Scientist: The target is a bacterial protein annotated as a glycosyl hydrolase family 2, sugar binding domain protein, possibly just one domain of it.

Target sequence: MPFVSQGNTMLCEGSSLLEGLLYKGYTTQNLSQFVQSMPLSADNNPYDGYSGEWRHNVDGTYQGMMATPVVQWAAKYGSKAVNISGQGTAGIKREITKGNSVVAWITYDYEAPEFKQMSWGRAVWNGHVVNVDGFKDGAYHVVDPVFGARWINAGTFENAFNVTGMAVAVR

Starting minibinder: MTAEEVERFFDLSPEEQEEVLEEALRRGGAYAKFFYRRLLRRGAERGLTVEAVEAAWARVKARYEARQ

A model of the two together, with the target as the first chain:
Amino acid sequence: MPFVSQGNTMLCEGSSLLEGLLYKGYTTQNLSQFVQSMPLSADNNPYDGYSGEWRHNVDGTYQGMMATPVVQWAAKYGSKAVNISGQGTAGIKREITKGNSVVAWITYDYEAPEFKQMSWGRAVWNGHVVNVDGFKDGAYHVVDPVFGARWINAGTFENAFNVTGMAVAVR
Amino acid sequence: MTAEEVERFFDLSPEEQEEVLEEALRRGGAYAKFFYRRLLRRGAERGLTVEAVEAAWARVKARYEARQ
């Protein structure tokens, strides 16, 4: 799985998706090129597109996007990406077994969730997004746009993922 | 940055605290965002006021932006 660093940006979703698209051969773009096609929310709702400033951190604000616009973004590149939210870690393992990676919404650094009520819903305020491309007995392999490629203890990963249950398979 | 490093932040001198905060800003992005939020949360959990952390962050950000 190729690594795409998000650097100074708040593009954990885009970087994780781009890793999967590069792996499948749907594009050769770098992140700076890829972001130019990113769906943007017109009403600061991350279920409609990227909400907030993506170029850099803005303290005290929500900066992110959810599964639906990630699927829409992938489709621009010919990917048959599928929203598998609600299918649990069984859904993640199924996709990996079929040769697909999964963009997964988790808590940052697998910490306990923090929540904040927003006009569009309850945010996981310490949310993060990674690409999950492998698993073995007791662990998941992630390619994290902040921390790089890592094997994560299964219980640790599952606790952070189960907070959201949100995932997109990159087919 | 470890949970231990976040814990020890509150035992550092003011000058050392600002050096740690400058490093977080240089890394930027999600790292900077969540490092700062960990400090606010951990300070509150220790029963400390968060105003000193907020003031230090604001000072360091102002210096960083002035150099850009």

Colleague: All the structures and outcomes here are computed predictions, with no experimental check behind them.

Scientist: What happens with A30→V/K33→A, both in the binder's third helix?

Colleague: That mutant is expected to hurt, so the starting design remains the incumbent. Binder A30 rests against target M10. Binder K33 lies along target M10 and N57, and hydrogen bonds to N57, Q63 and the backbones of V58 and T61. Alanine cannot make those side-chain bonds, but the mutant has no reliable placement, and the two mutations cannot be judged separately.

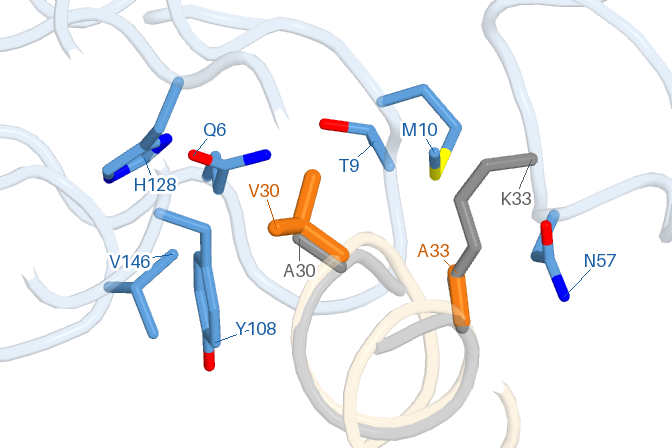
A30→V/K33→A near target M10, N57 and Y108, with old side chains gray, new ones orange and target residues blue. Each close-up shows one of several predicted models, with close polar atoms joined by dashes; some don't hold up in repeat predictions, and the text doesn't count them.

Scientist: And K33→L by itself?

Colleague: It is expected to hurt. Leucine still lies against target M10 and N57, but the lysine's hydrogen bonds disappear and the binder settles differently. Hydrophobic contact alone seems a poor substitute for a long side chain with a positive, polar tip.

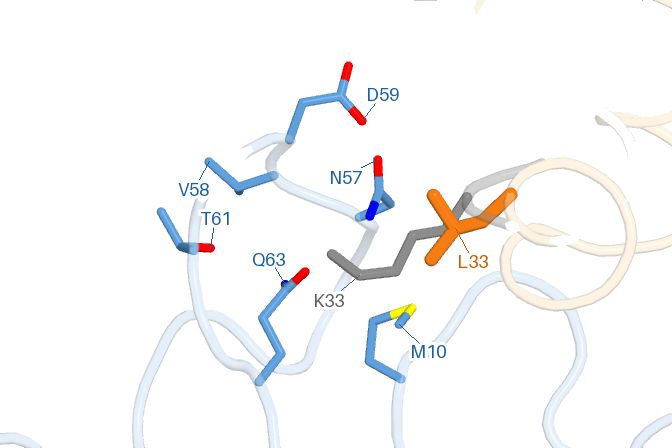
K33→L with target M10, N57, V58, T61 and Q63.

Scientist: How about Y36→D, further along that helix?

Colleague: The expectation is that it hurts. The binder's tyrosine leans on target D59, and with aspartate there is no dependable docking. Putting a negative charge beside another acid is a plausible cause, as is losing the ring.

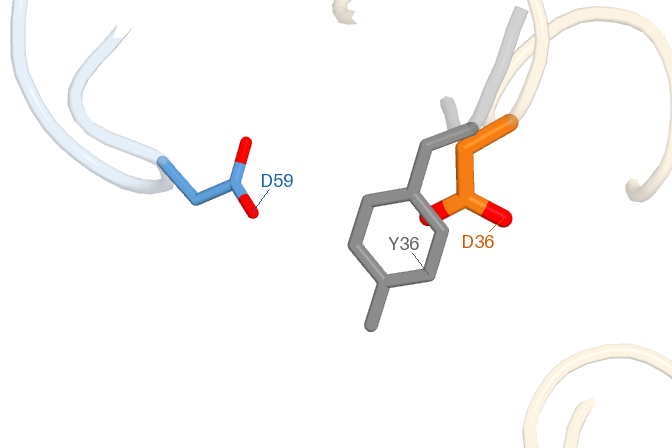
Y36→D beside target D59.

Scientist: What does R37→K do?

Colleague: It is expected to hurt as well. Binder R37 lies against target W125, hydrogen bonds to its backbone and forms a salt bridge with E114. Lysine keeps both W125 contacts but loses the bridge, while binder K33 loses its bonds to target N57 and V58. Arginine's longer reach and broad, flat tip probably suit this site better, even though the charge is the same.

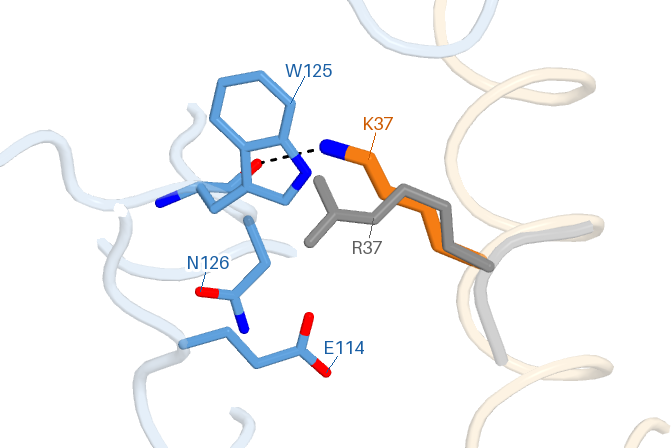
R37→K with target E114, W125 and N126.

Scientist: What about R38→N/R41→L?

Colleague: Expect that to hurt badly. Both binder arginines face an acidic patch on the target, R38 pairing with D109 and E111, and R41 with E111 and E114. Neither replacement is charged, and no trustworthy complex emerges. The patch likely needs positive partners, though this doesn't tell us which one matters more.

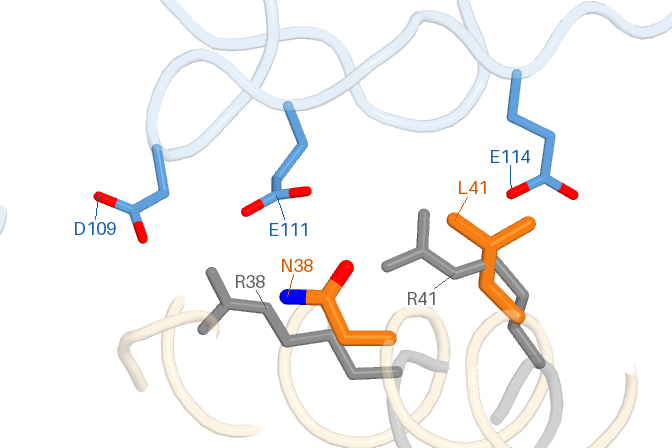
R38→N/R41→L by target D109, E111 and E114.

Scientist: Suppose we take F34→L/K61→Q, in the third and fourth helices.

Colleague: This pair is expected to hurt a great deal. Binder F34 sits against target Y108 and N126, and binder K61 makes a salt bridge with target D59. The mutant gives up an aromatic ring and a charge at once, and its position on the target becomes uncertain. Either loss could be responsible.

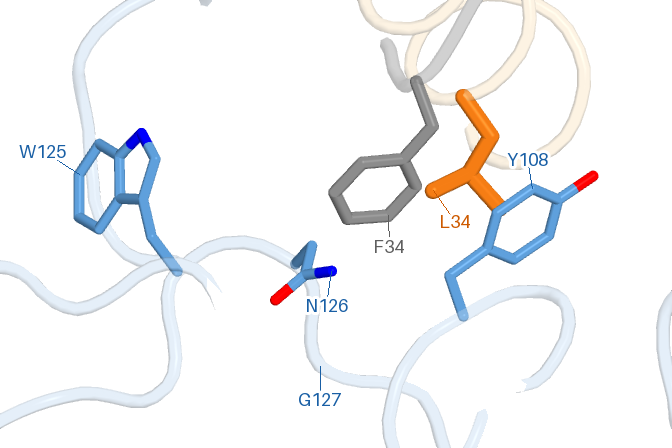
F34→L with target Y108, W125, N126 and G127.

Scientist: And K33→N/R37→Y?

Colleague: It too is expected to hurt severely, with no credible binding arrangement. Asparagine is polar but probably too short to reach the target partners of binder K33 around N57. Tyrosine offers a ring to target W125 but no charge for E114. That is consistent with the earlier single mutations at both positions.

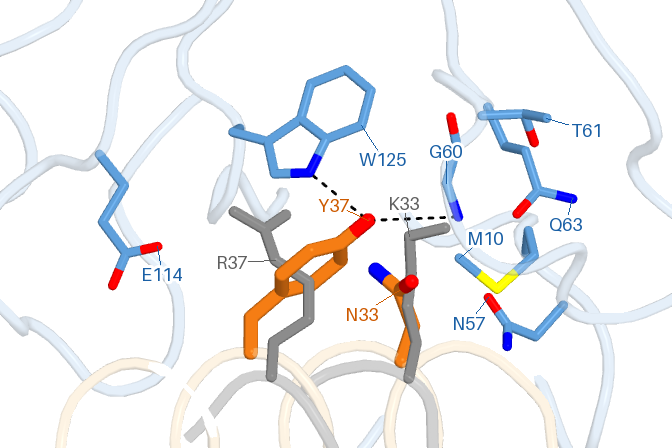
K33→N/R37→Y with target N57, Q63, E114 and W125.

Scientist: How does E65→N fare, near the end of the fourth helix?

Colleague: It is expected to help, and it becomes the incumbent. The binder's glutamate has no lasting contact with the target, whereas asparagine hydrogen bonds to target N8. Binder G29 also gains a backbone-to-backbone bond with target G7. A shorter, neutral amide appears to fit beside this loop better. Binder K33 gives up its bonds to target N57, V58 and T61, so those particular bonds seem dispensable.

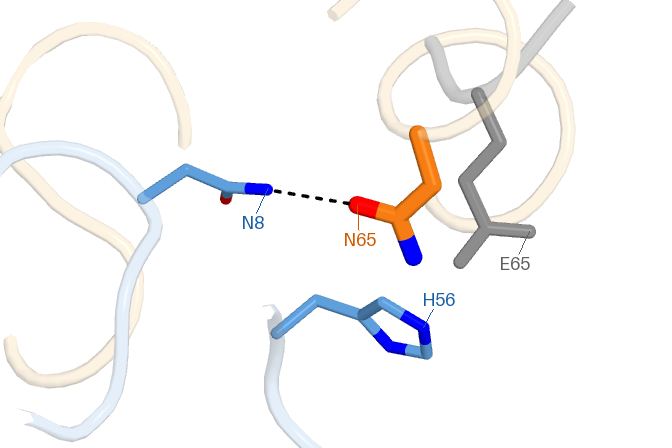
E65→N near target N8 and H56, with the old binder superimposed on the new pose.

Scientist: With N65 in place, what about F34→Y/R37→K?

Colleague: That is expected to hurt considerably. Binder Y34 keeps the ring contacts with target Y108 and N126 and adds hydrogen bonds to the backbones of W125 and G127. Binder K33 gains one to target Q63. Yet lysine at 37 only grazes target W125, losing the arginine's close contact and backbone bond. R37→K is unfavorable alone, which makes it a suspect, but the tyrosine may contribute. Extra hydrogen bonds don't guarantee a better design.

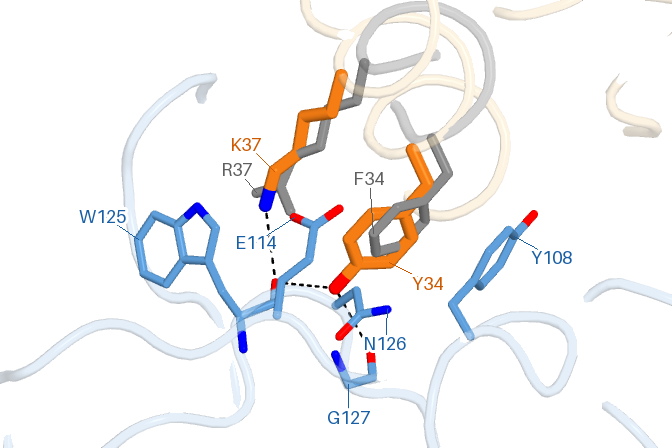
F34→Y/R37→K with target Y108, W125, N126 and G127.

Scientist: What comes of Y36→F/R38→K?

Colleague: This combination is expected to help, and both mutations join the incumbent. Binder R38 by now only brushes target E111, and lysine makes a salt bridge with it. At binder position 36, either ring has just a glancing contact with target D59, and binder Y31 loses contact with target V146. The bridge is the likeliest explanation, although removing the tyrosine's hydroxyl could also count.

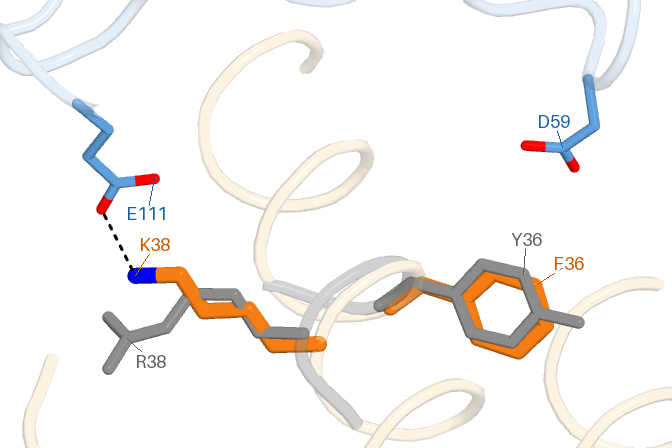
Y36→F/R38→K with target D59 and E111.

Scientist: And L21→F/A30→V, in the second and third helices?

Colleague: They are expected to help, so both are carried forward. Binder A30 only skims target Q6, M10, Y108 and V146, while valine nestles against M10, Y108 and V146, apparently filling a hydrophobic hollow. Binder N65 also gains a hydrogen bond to target H56. Neither residue at binder position 21 has a steady target contact, so any effect there would be indirect. We can't divide the credit, but valine's success here makes K33→A the likelier problem in the first mutant.

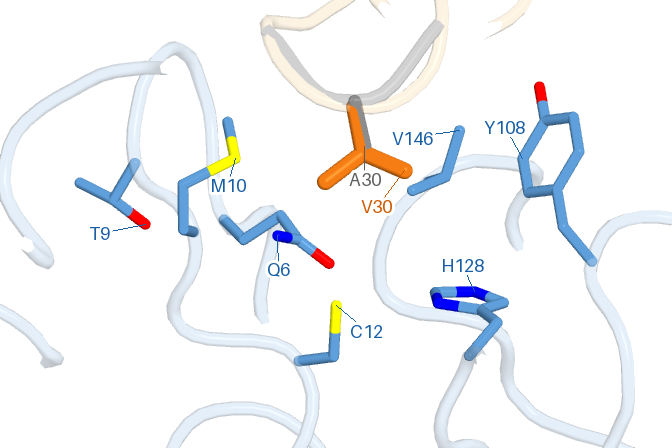
A30→V among target M10, Y108 and V146.

Scientist: What does F34→L/K61→Y do to that incumbent?

Colleague: It is expected to hurt heavily, and the mutant cannot be placed with confidence. It removes the binder's ring from target Y108 and N126 and its positive charge from target D59. Neither glutamine nor tyrosine works at 61 alongside L34, but because they share that leucine, the cause stays unresolved.

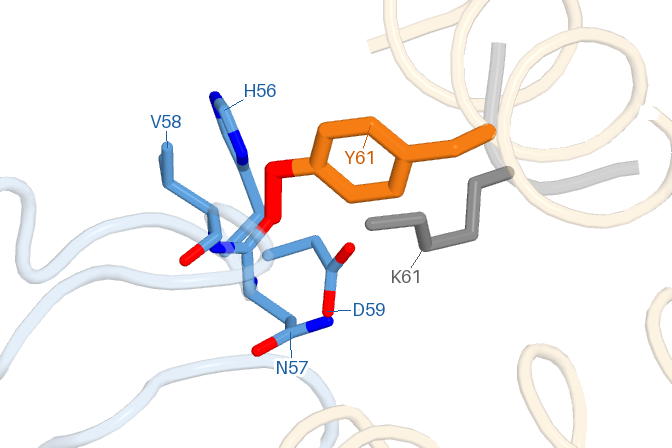
K61→Y near target H56, N57, V58 and D59.

Scientist: How about K33→E/Y64→N?

Colleague: Expect it to hurt a lot. Binder E33 still touches target N57 but brings a negative charge close to D59, which should repel it. In the fourth helix, binder N64 trades the tyrosine's ring contact with target N8 for a hydrogen bond. Binder R37 stops resting against target W125, and the bonds from binder W57 to target D59 and from binder N65 to target N8 go too. Either mutation might drive that loosening.

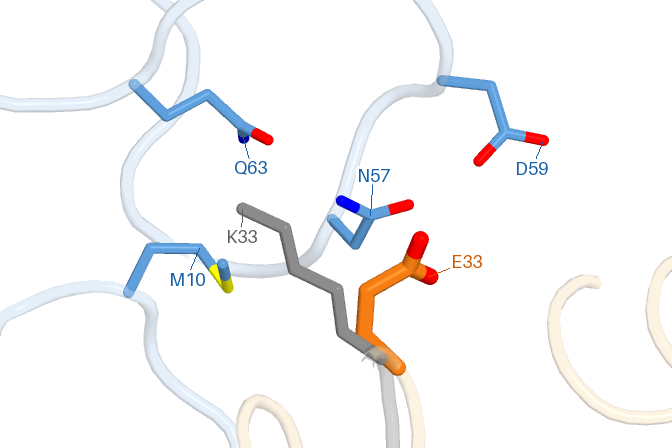
K33→E with target M10, N57, D59 and Q63.

Scientist: And Y31→L/F34→I, both in the third helix?

Colleague: These are expected to hurt substantially. Binder L31 keeps the tyrosine's contact with target F147 and adds V146. Binder I34 still meets target Y108 but no longer N126, and binder N65 loses its bond to target H56. Every mutant that replaces F34 so far does much worse, suggesting that its flat ring fits here, though each carries a second mutation.

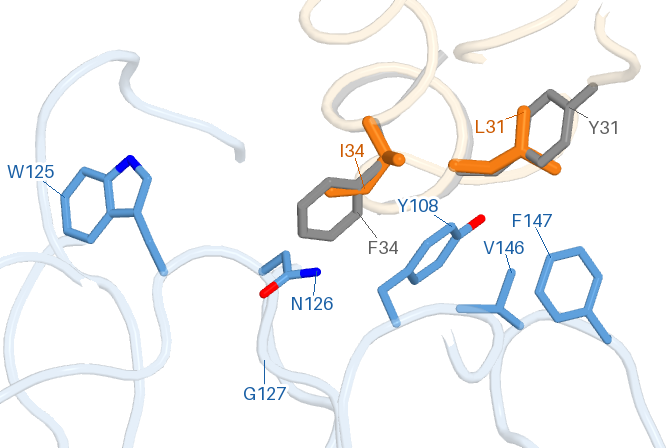
Y31→L/F34→I with target Y108, N126, V146 and F147.

Scientist: What happens with F36→M/K38→L?

Colleague: That mutant is expected to hurt sharply. Binder M36 loses even the faint contact with target D59. Binder L38 lies against target Y108 and E111 but cannot form the salt bridge. The binder repositions, gaining contacts through its A3 and K33 while losing those of G29, W57 and Y64 with target G7, D59 and N8, respectively. A hydrophobic group probably makes a poor partner for E111, though the methionine may share the blame.

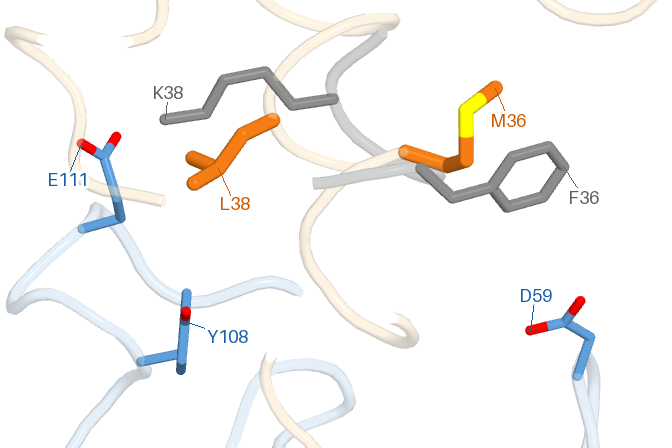
F36→M/K38→L with target D59, Y108 and E111.

Scientist: What about V30→I/Y64→G?

Colleague: It is expected to hurt by a wide margin. Binder I30 keeps the valine's partners and also reaches target H128, while G64 has no side chain to offer target N8. The binder moves, and its R27, G29 and Y31 find new contacts, but its G29, W57 and N65 lose their bonds to target G7, D59 and N8, respectively. Isoleucine may crowd the hollow, or losing the tyrosine may matter more, especially as glycine tends to destabilize helices.

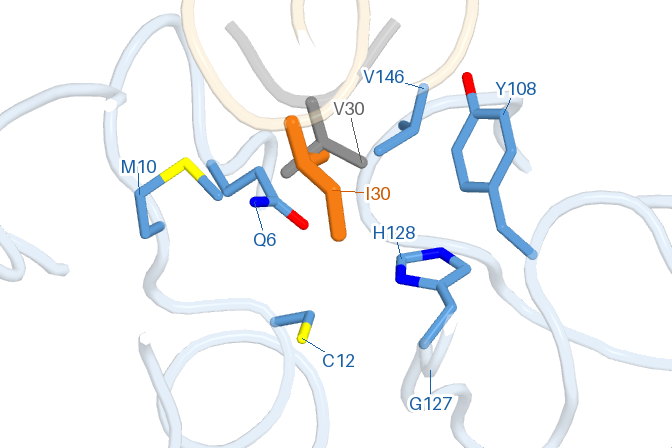
V30→I among target M10, Y108, H128 and V146.

Scientist: And L25→A/K33→E?

Colleague: The pair is expected to hurt greatly, leaving no convincing fit to the target. Binder L25, in the second helix, only brushes target N8, though it may support the binder's own fold. Glutamate replaces the lysine that rests against target N57, and repulsion from nearby D59 is again plausible. The alanine's share is unknown.

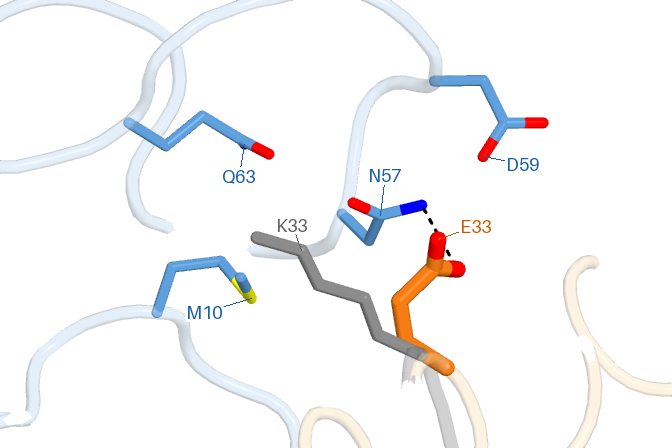
K33→E near target M10, N57, D59 and Q63.

Scientist: Which design comes out best overall?

Colleague: The incumbent carrying L21→F/A30→V/Y36→F/R38→K/E65→N. It is predicted to be far better than the start, with a confidently modelled interface.

Its sequence: MTAEEVERFFDLSPEEQEEVFEEALRRGGVYAKFFFRKLLRRGAERGLTVEAVEAAWARVKARYNARQ

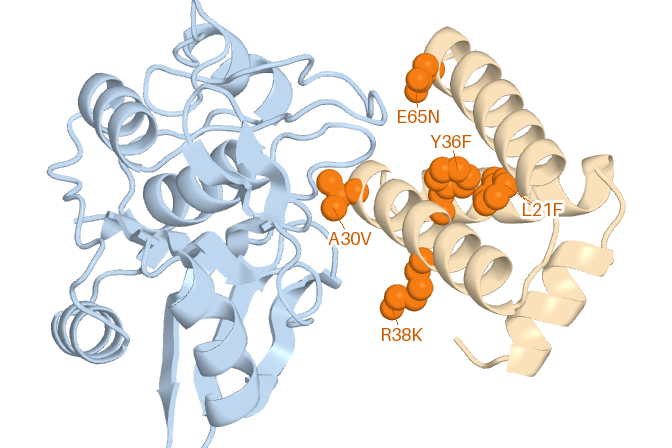
The whole final complex, with the target pale blue, the binder pale orange and side chains that differ from the start shown as orange spheres.

Scientist: So what does this target want from a binder?

Colleague: The predictions favor a hydrophobic center on the binder's third helix, with V30 against target M10, Y108 and V146, Y31 against F147, and F34 against Y108 and N126. They also favor positive side chains around it: K33 by target N57, R37 on W125, K38 paired with E111, and R41 with E114.

Binder G29 meets the backbone of target G7. On the fourth helix, the favored design has W57 and K61 holding target D59, the Y64 ring against N8, and the small amide of N65 bonding to N8 and H56.

The predictions argue against acids at binder positions 33 and 36, near target D59, against removing the positive charges facing E111 and E114, and against replacing K33 or R37. Replacing F34, K61 or Y64 also looks unfavorable, although that evidence comes only from paired mutations.